Q: The target is a type II toxin-antitoxin HicA family toxin from Spirochaetales: MPSKLTKLIQKMQSQPNNISFDELCYVLEHIGCVKHATGGSHFVFKIPNASLMLSVPKHKPVKATYIRQAFKIFSLEEKLDEED

The starting antibody Fv is: VH: EVKLHQSGAELVNPGASVKISCKAPGYTFTDDLMEWVKQRPGHGLEWIGEINTESGETNYNEKFKDKATFTADTSSNTAYMQLSSLTSDDSAVYYCAKDDFDYWGQGTTVTVSS VL: DIELTQSPSSMYASLGERVTITCKASQDLFNILNWFQQKPGKSPKTLIYHALWRHDGVPSRFSGSGSGQDYSLIISSLEFEDMGIYYCLQLYDKPKTFGGGTKLELK

In silico complex, binder last:
Amino acid sequence: MPSKLTKLIQKMQSQPNNISFDELCYVLEHIGCVKHATGGSHFVFKIPNASLMLSVPKHKPVKATYIRQAFKIFSLEEKLDEED
Amino acid sequence: EVKLHQSGAELVNPGASVKISCKAPGYTFTDDLMEWVKQRPGHGLEWIGEINTESGETNYNEKFKDKATFTADTSSNTAYMQLSSLTSDDSAVYYCAKDDFDYWGQGTTVTVSS
Amino acid sequence: DIELTQSPSSMYASLGERVTITCKASQDLFNILNWFQQKPGKSPKTLIYHALWRHDGVPSRFSGSGSGQDYSLIISSLEFEDMGIYYCLQLYDKPKTFGGGTKLELK
């Protein structure tokens, strides 16, 4: 039975144009990101004490390019393989 | 691809006002902010400000708050920038941009006669 | 206001040469920096967004690098069509600000 995290990562992979900001936040925060709002209308998701980060503009829905970036930056495909 | 179409060139007298339009595709018009930028030869690019095309909320660069006024009309998918009390310093090319500056309009040249 | 300092302000380069243009910010931008190309008589065209990511349709010879306050645009092998002016833009804080530009001319 896949976890909520695994189900959302699967949704991000299969439906990158249909991911809400809250869904993205859930995934990134559960893999260890801290969220930071900028004065320039962006959110920064950063793993503390690491170089891994993703910046996402305040746009609805979240553009697919940022979903694809999240996969590359945070190796989300490996999370799916680990749960199998 | 997002295509932004701006209104044509303007030749205007000092002290007058001008209103520049920027039309976006309806499917993206309210998805994000519309940005406005000024370009003068030898002075580079300057951010004038932005409008949330859904809510109408505006943010102006302090330098331009008394010069520029933004509006948006969702029924025509068109954003507008009005420039008031024109001087020779306002002669420039003006751009609209959307989607975090990923897409730019073709530019509108404003020339303020002396 | 966040200042962006581009270097060089202008340069000549040969076809096939590797070109590097830098943009130094007065504070950390958290990679919220875009690169644009403007050819003579044309509007700006986005090349790289958020420091590292190539925009759709941009040739693979263009890449971005950097973090924090120091960012670079790289053209791995210069082509004739790459002549023009290159700008960086920060979107981290308001007012949004541009670098002074780098004019790239064929040698």

Where do they meet?

A: VL faces the target's strand residues H36, H42, V44, M53 and S55, its T38–S41 loop, and the helix carrying Y66, Q69, K72 and I73. VH reaches H42 and the target's H59–K63 loop. Numbering is sequential within each chain. All structures and binding changes here are computed, not observed.

Q: In VL, I32 lies against the target's H42 and S55, D93 grazes G39 and G40, and K94 contacts G40 and S41. Are I32L, D93N and K94Y together likely to harm binding?

A: No, they are likely beneficial, and this mutant becomes the template. L32 keeps the same partners, N93 and Y94 hydrogen-bond to the G39 backbone, and VL K96 bonds to S41. A closer fit to this glycine loop may outweigh lost VH contacts with H59 and K60, though no single mutation can be credited.

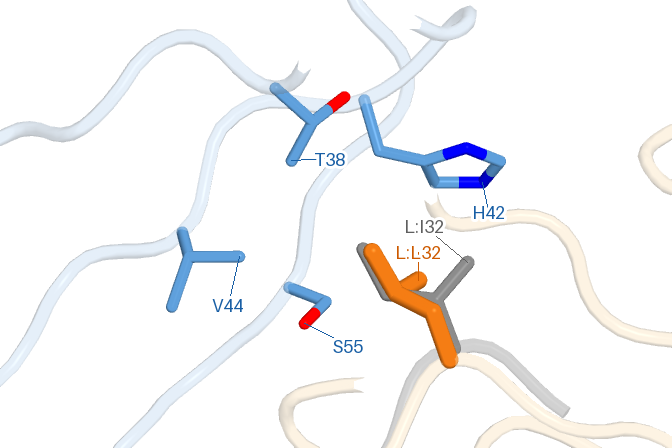
VL I32L beside T38, H42, V44 and S55, with old side chains gray, new ones orange and target residues blue. The close-ups each come from a single predicted structure, whose polar contacts are dashed; a bond that most other predictions lack is treated as absent in the text.

Q: VL L32 and L91 both rest on the target's H42. Which way would L32Q with L91D move binding?

A: Sharply downward, by prediction, with no reliable pose. Polar replacements probably remove nonpolar cover from the histidine.

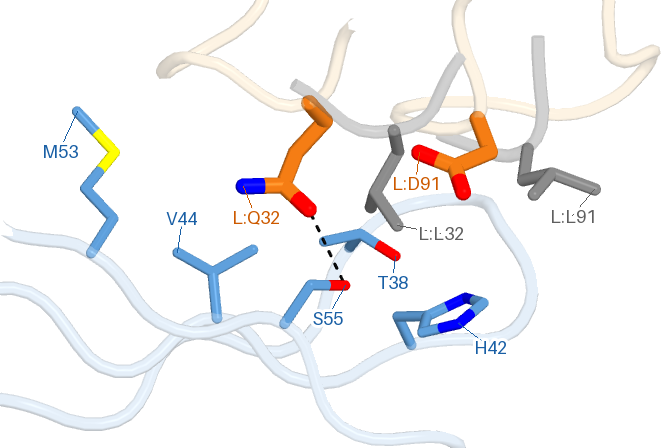
VL L32Q and L91D with the target's T38, H42, V44, M53 and S55.

Q: VH L33 only brushes the target's S41 and H59. Should L33P go into affinity maturation?

A: It is optional; predicted binding seems unaffected. P33 and VH D32 settle against H59 without evident benefit, so the template stays.

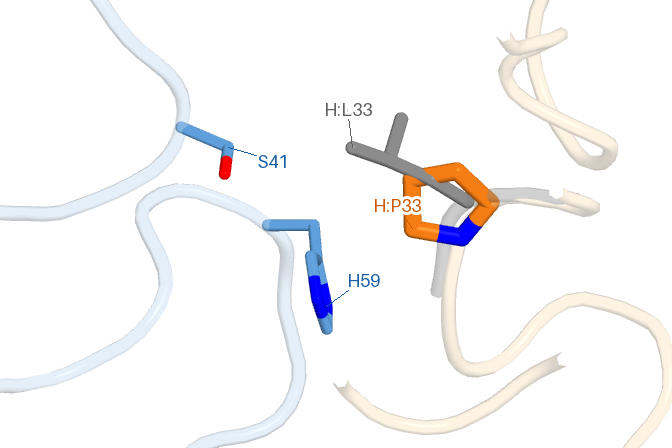
VH L33P with the target's S41 and H59.

Q: VH T53 has no stable contact, while VL F30 sits on the target's V44 and M53. With VH T53P and VL F30M, do we lose affinity?

A: No, we are predicted to gain it, and both enter the template. M30 lies against H36 and V44, perhaps fitting better through its flexibility. P53 makes no steady contact but could stiffen CDR-H2, so either may be responsible.

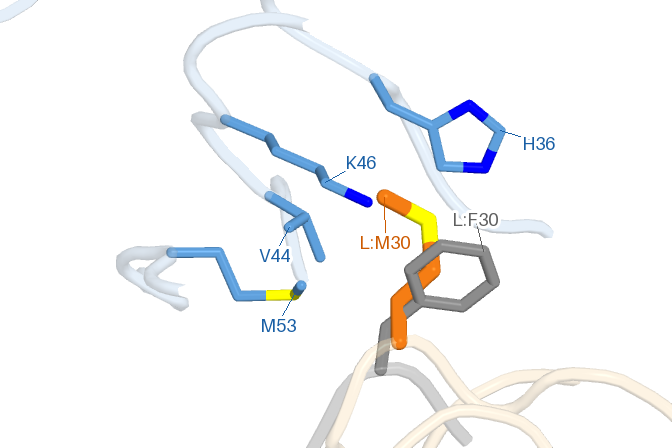
VL F30M with the target's H36, V44, K46 and M53.

Q: VH N52 skims the target's H59. VL Y92 hydrogen-bonds to H36, T38 and G40, and VL Y94 covers G40 and S41. Would N52F, Y92A and Y94Q strengthen the grip?

A: No, the modelled grip weakens greatly. F52 meets H59, but A92 has only a backbone bond to G39, Q94 hardly reaches the loop, and VL N93 loses its bond. Removing both tyrosine rings probably leaves the loop unsupported.

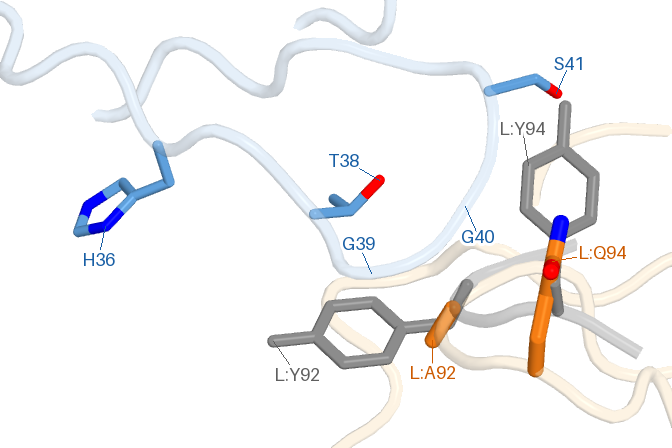
VL Y92A and Y94Q with the target's H36 and T38–S41.

Q: VH E54 now lacks a steady partner, VL L32 touches H42, V44 and S55, and VL Y92 holds H36 and the glycine loop. Do E54Q, L32F and Y92R compromise recognition?

A: Yes, severely in the prediction, and no convincing pose emerges. Phenylalanine may crowd the strands, and arginine may suit this lysine-rich target poorly.

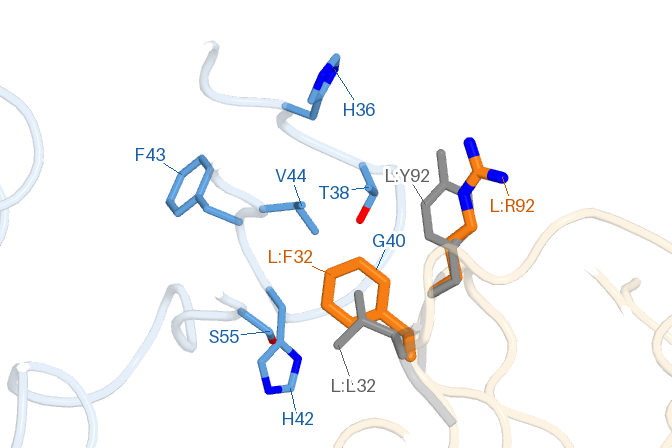
VL L32F and Y92R with the target's H36, T38, G40, H42–V44 and S55.

Q: VH D32 and D99 form salt bridges with the target's K63, and VL Y94 lines the glycine loop. Are D32Y, D99Q and Y94Q likely to be harmful?

A: Yes, likely very harmful, leaving no dependable pose. Removing the charges that pair with K63 is a plausible cause, although Y94Q may contribute.

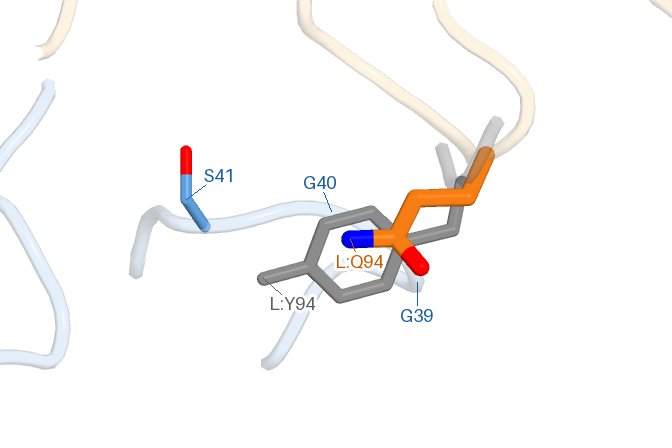
VL Y94Q with the target's G39, G40 and S41.

Q: VH F101 has no stable target contact, VL L32 lies on the strands, and VL Y94 on G40 and S41. Where would F101P, L32I and Y94D move binding?

A: Far downward, in the model, despite added bonds to H42 and Q69. I32 keeps its partners, but D94 no longer covers the loop, and VL K96 lets go of S41. The missing ring may matter, or proline may distort CDR-H3.

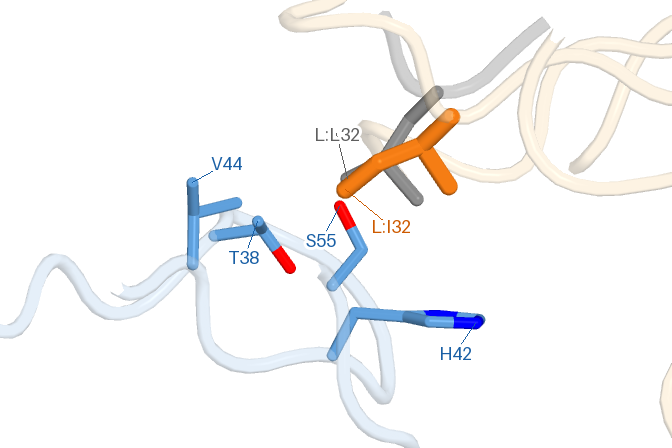
VL L32I with the target's T38, H42, V44 and S55.

Q: In the current template, VH L33 just grazes the target's S41. Does L33P belong in affinity maturation now?

A: It remains optional, with little predicted change. P33 again meets H59, and again is not carried forward.

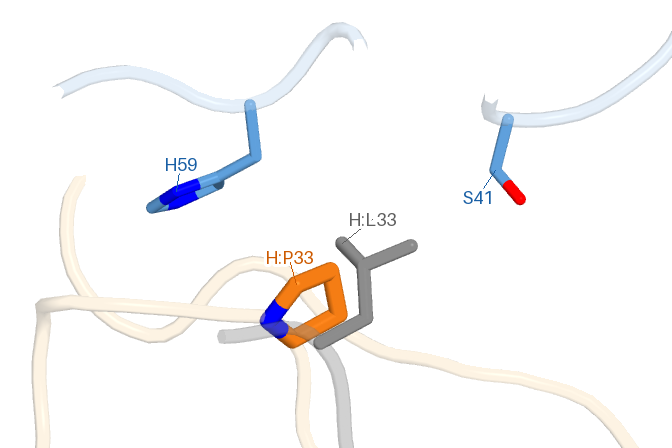
VH L33P near the target's S41 and H59.

Q: VL W53 spans Q69, K72 and I73 on the target's helix. If we make W53Y, do we lose affinity?

A: Yes, predicted affinity falls steeply. Tyrosine retains only I73. This lone mutation suggests that tryptophan's broad ring is needed to cover the helix.

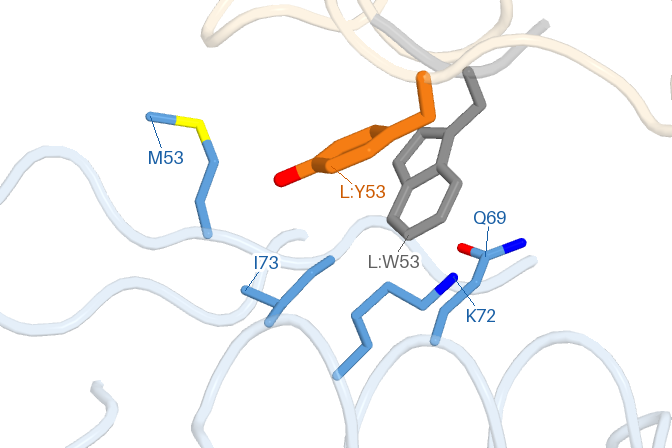
VL W53Y with the target's M53, Q69, K72 and I73.

Q: VH E57 has no steady contact, while VL N93 and Y94 bond to the target's G39. Would E57K, N93D and Y94L strengthen the grip?

A: No, it is predicted to weaken. D93 and L94 still touch the loop, but both G39 bonds disappear, as does VH D32's salt bridge with K63. These losses probably outweigh new contacts with T38 and K60.

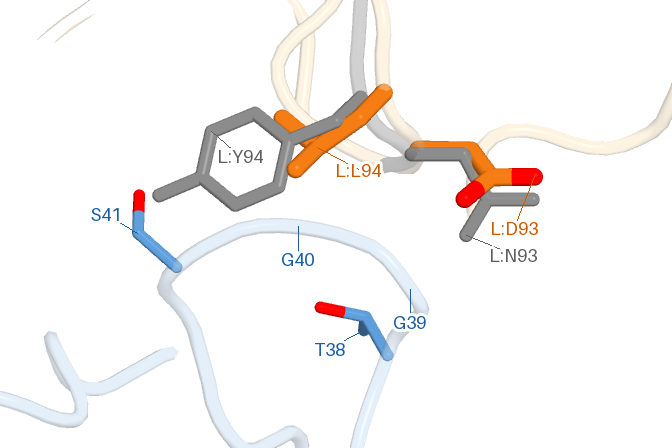
VL Y94L and N93D with the target's T38–S41.

Q: VH T30 lacks a stable partner, VL N31 touches the target's M53, and VL W53 covers the helix. Do T30N, N31W and W53N compromise recognition?

A: Yes, predicted recognition suffers badly. The pose shifts, W31 meets K46, N53 loses the helix, and K63 trades VH D32 and D99 for VH E54. This fits an anchoring role for W53, without isolating it.

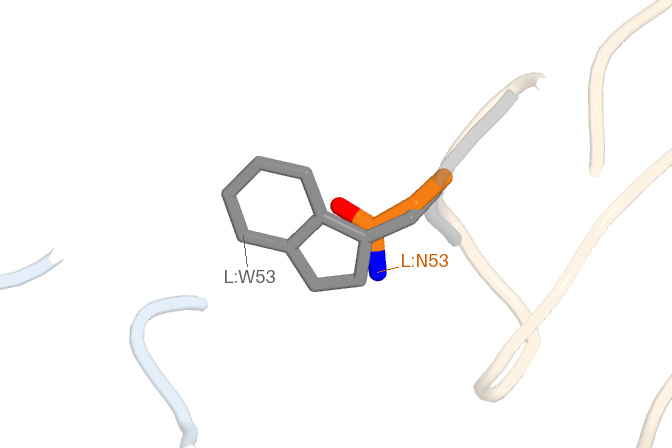
VL W53N, with the old binder laid onto the new pose and no target residue near enough to draw.

Q: VH D31 makes a backbone bond to the target's H59, and VL Y49 hydrogen-bonds to Q69. Are D31W and Y49E likely to be harmful?

A: No, likely neutral, and the template stands. W31 keeps the bond and adds contact with P61, while E49 bonds to Y66 instead. VH K98 comes near the like-charged K63, possibly offsetting any gain.

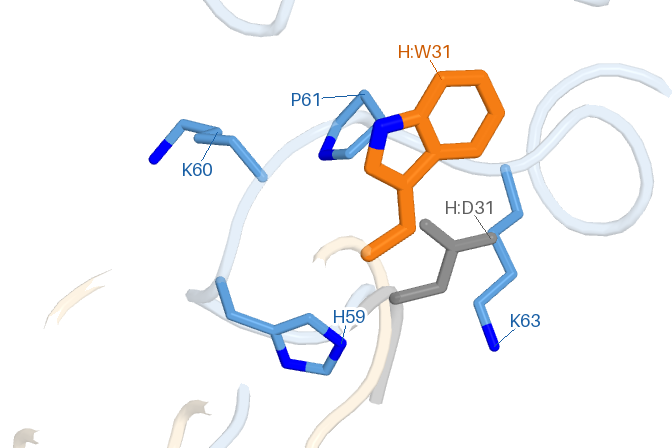
VH D31W with the target's H59, K60, P61 and K63.

Q: VL L32 and L91 still flank the target's H42. In what direction would L32M with L91H move binding?

A: Strongly downward, by prediction. M32 keeps its partners, but H91 scarcely reaches H42, and VH D99 loses K63. As with aspartate, a more polar residue at 91 may cover H42 poorly, though position 32 changes both times.

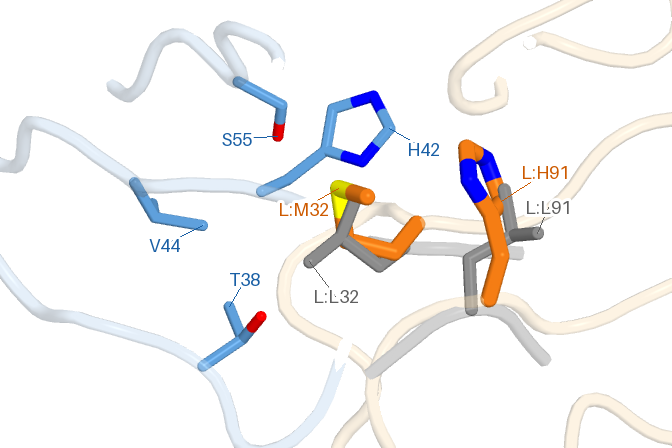
VL L32M and L91H with the target's T38, H42, V44 and S55.

Q: VH D102 starts out paired with the target's K63 but has no steady contact in this template. Should D102G go into affinity maturation?

A: Yes, it seems to boost predicted binding, and joins the template. G102 makes no stable contact, but VH D100 now rests against H42. Glycine may let CDR-H3 settle closer.

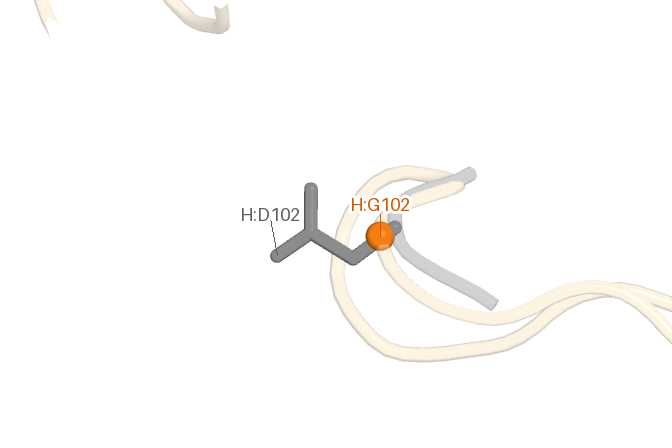
VH D102G, with no target residue near enough to draw.

Q: Which design comes out best?

A: The one combining VH T53P and D102G with VL F30M, I32L, D93N and K94Y. It has a confidently modelled interface and is predicted to bind far better than the start: VH: EVKLHQSGAELVNPGASVKISCKAPGYTFTDDLMEWVKQRPGHGLEWIGEINPESGETNYNEKFKDKATFTADTSSNTAYMQLSSLTSDDSAVYYCAKDDFGYWGQGTTVTVSS VL: DIELTQSPSSMYASLGERVTITCKASQDLMNLLNWFQQKPGKSPKTLIYHALWRHDGVPSRFSGSGSGQDYSLIISSLEFEDMGIYYCLQLYNYPKTFGGGTKLELK

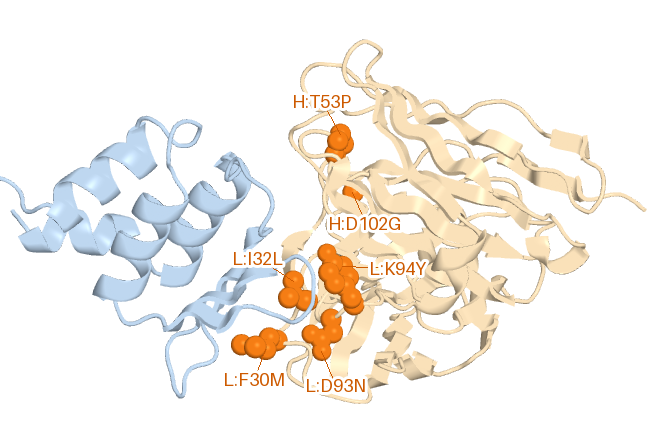
The final complex, with the target pale blue, the binder pale orange and changed side chains as orange spheres.

Q: What does this target want from a binder?

A: The predictions favor tryptophan at VL 53 across the helix, leucines at VL 32 and 91 around H42, and methionine at VL 30 over H36 and V44. Along the glycine loop they favor VL Y92, N93 and Y94, combining aromatic cover with backbone hydrogen bonds. K63 appears to want acidic partners at VH 32 and 99, while VH 102 does better as glycine.

They argue against shrinking VL W53, making VL 91 polar, removing the CDR-L3 tyrosines or neutralizing K63's partners. Only the tryptophan warning rests on a single mutation; the others are inferred from combinations.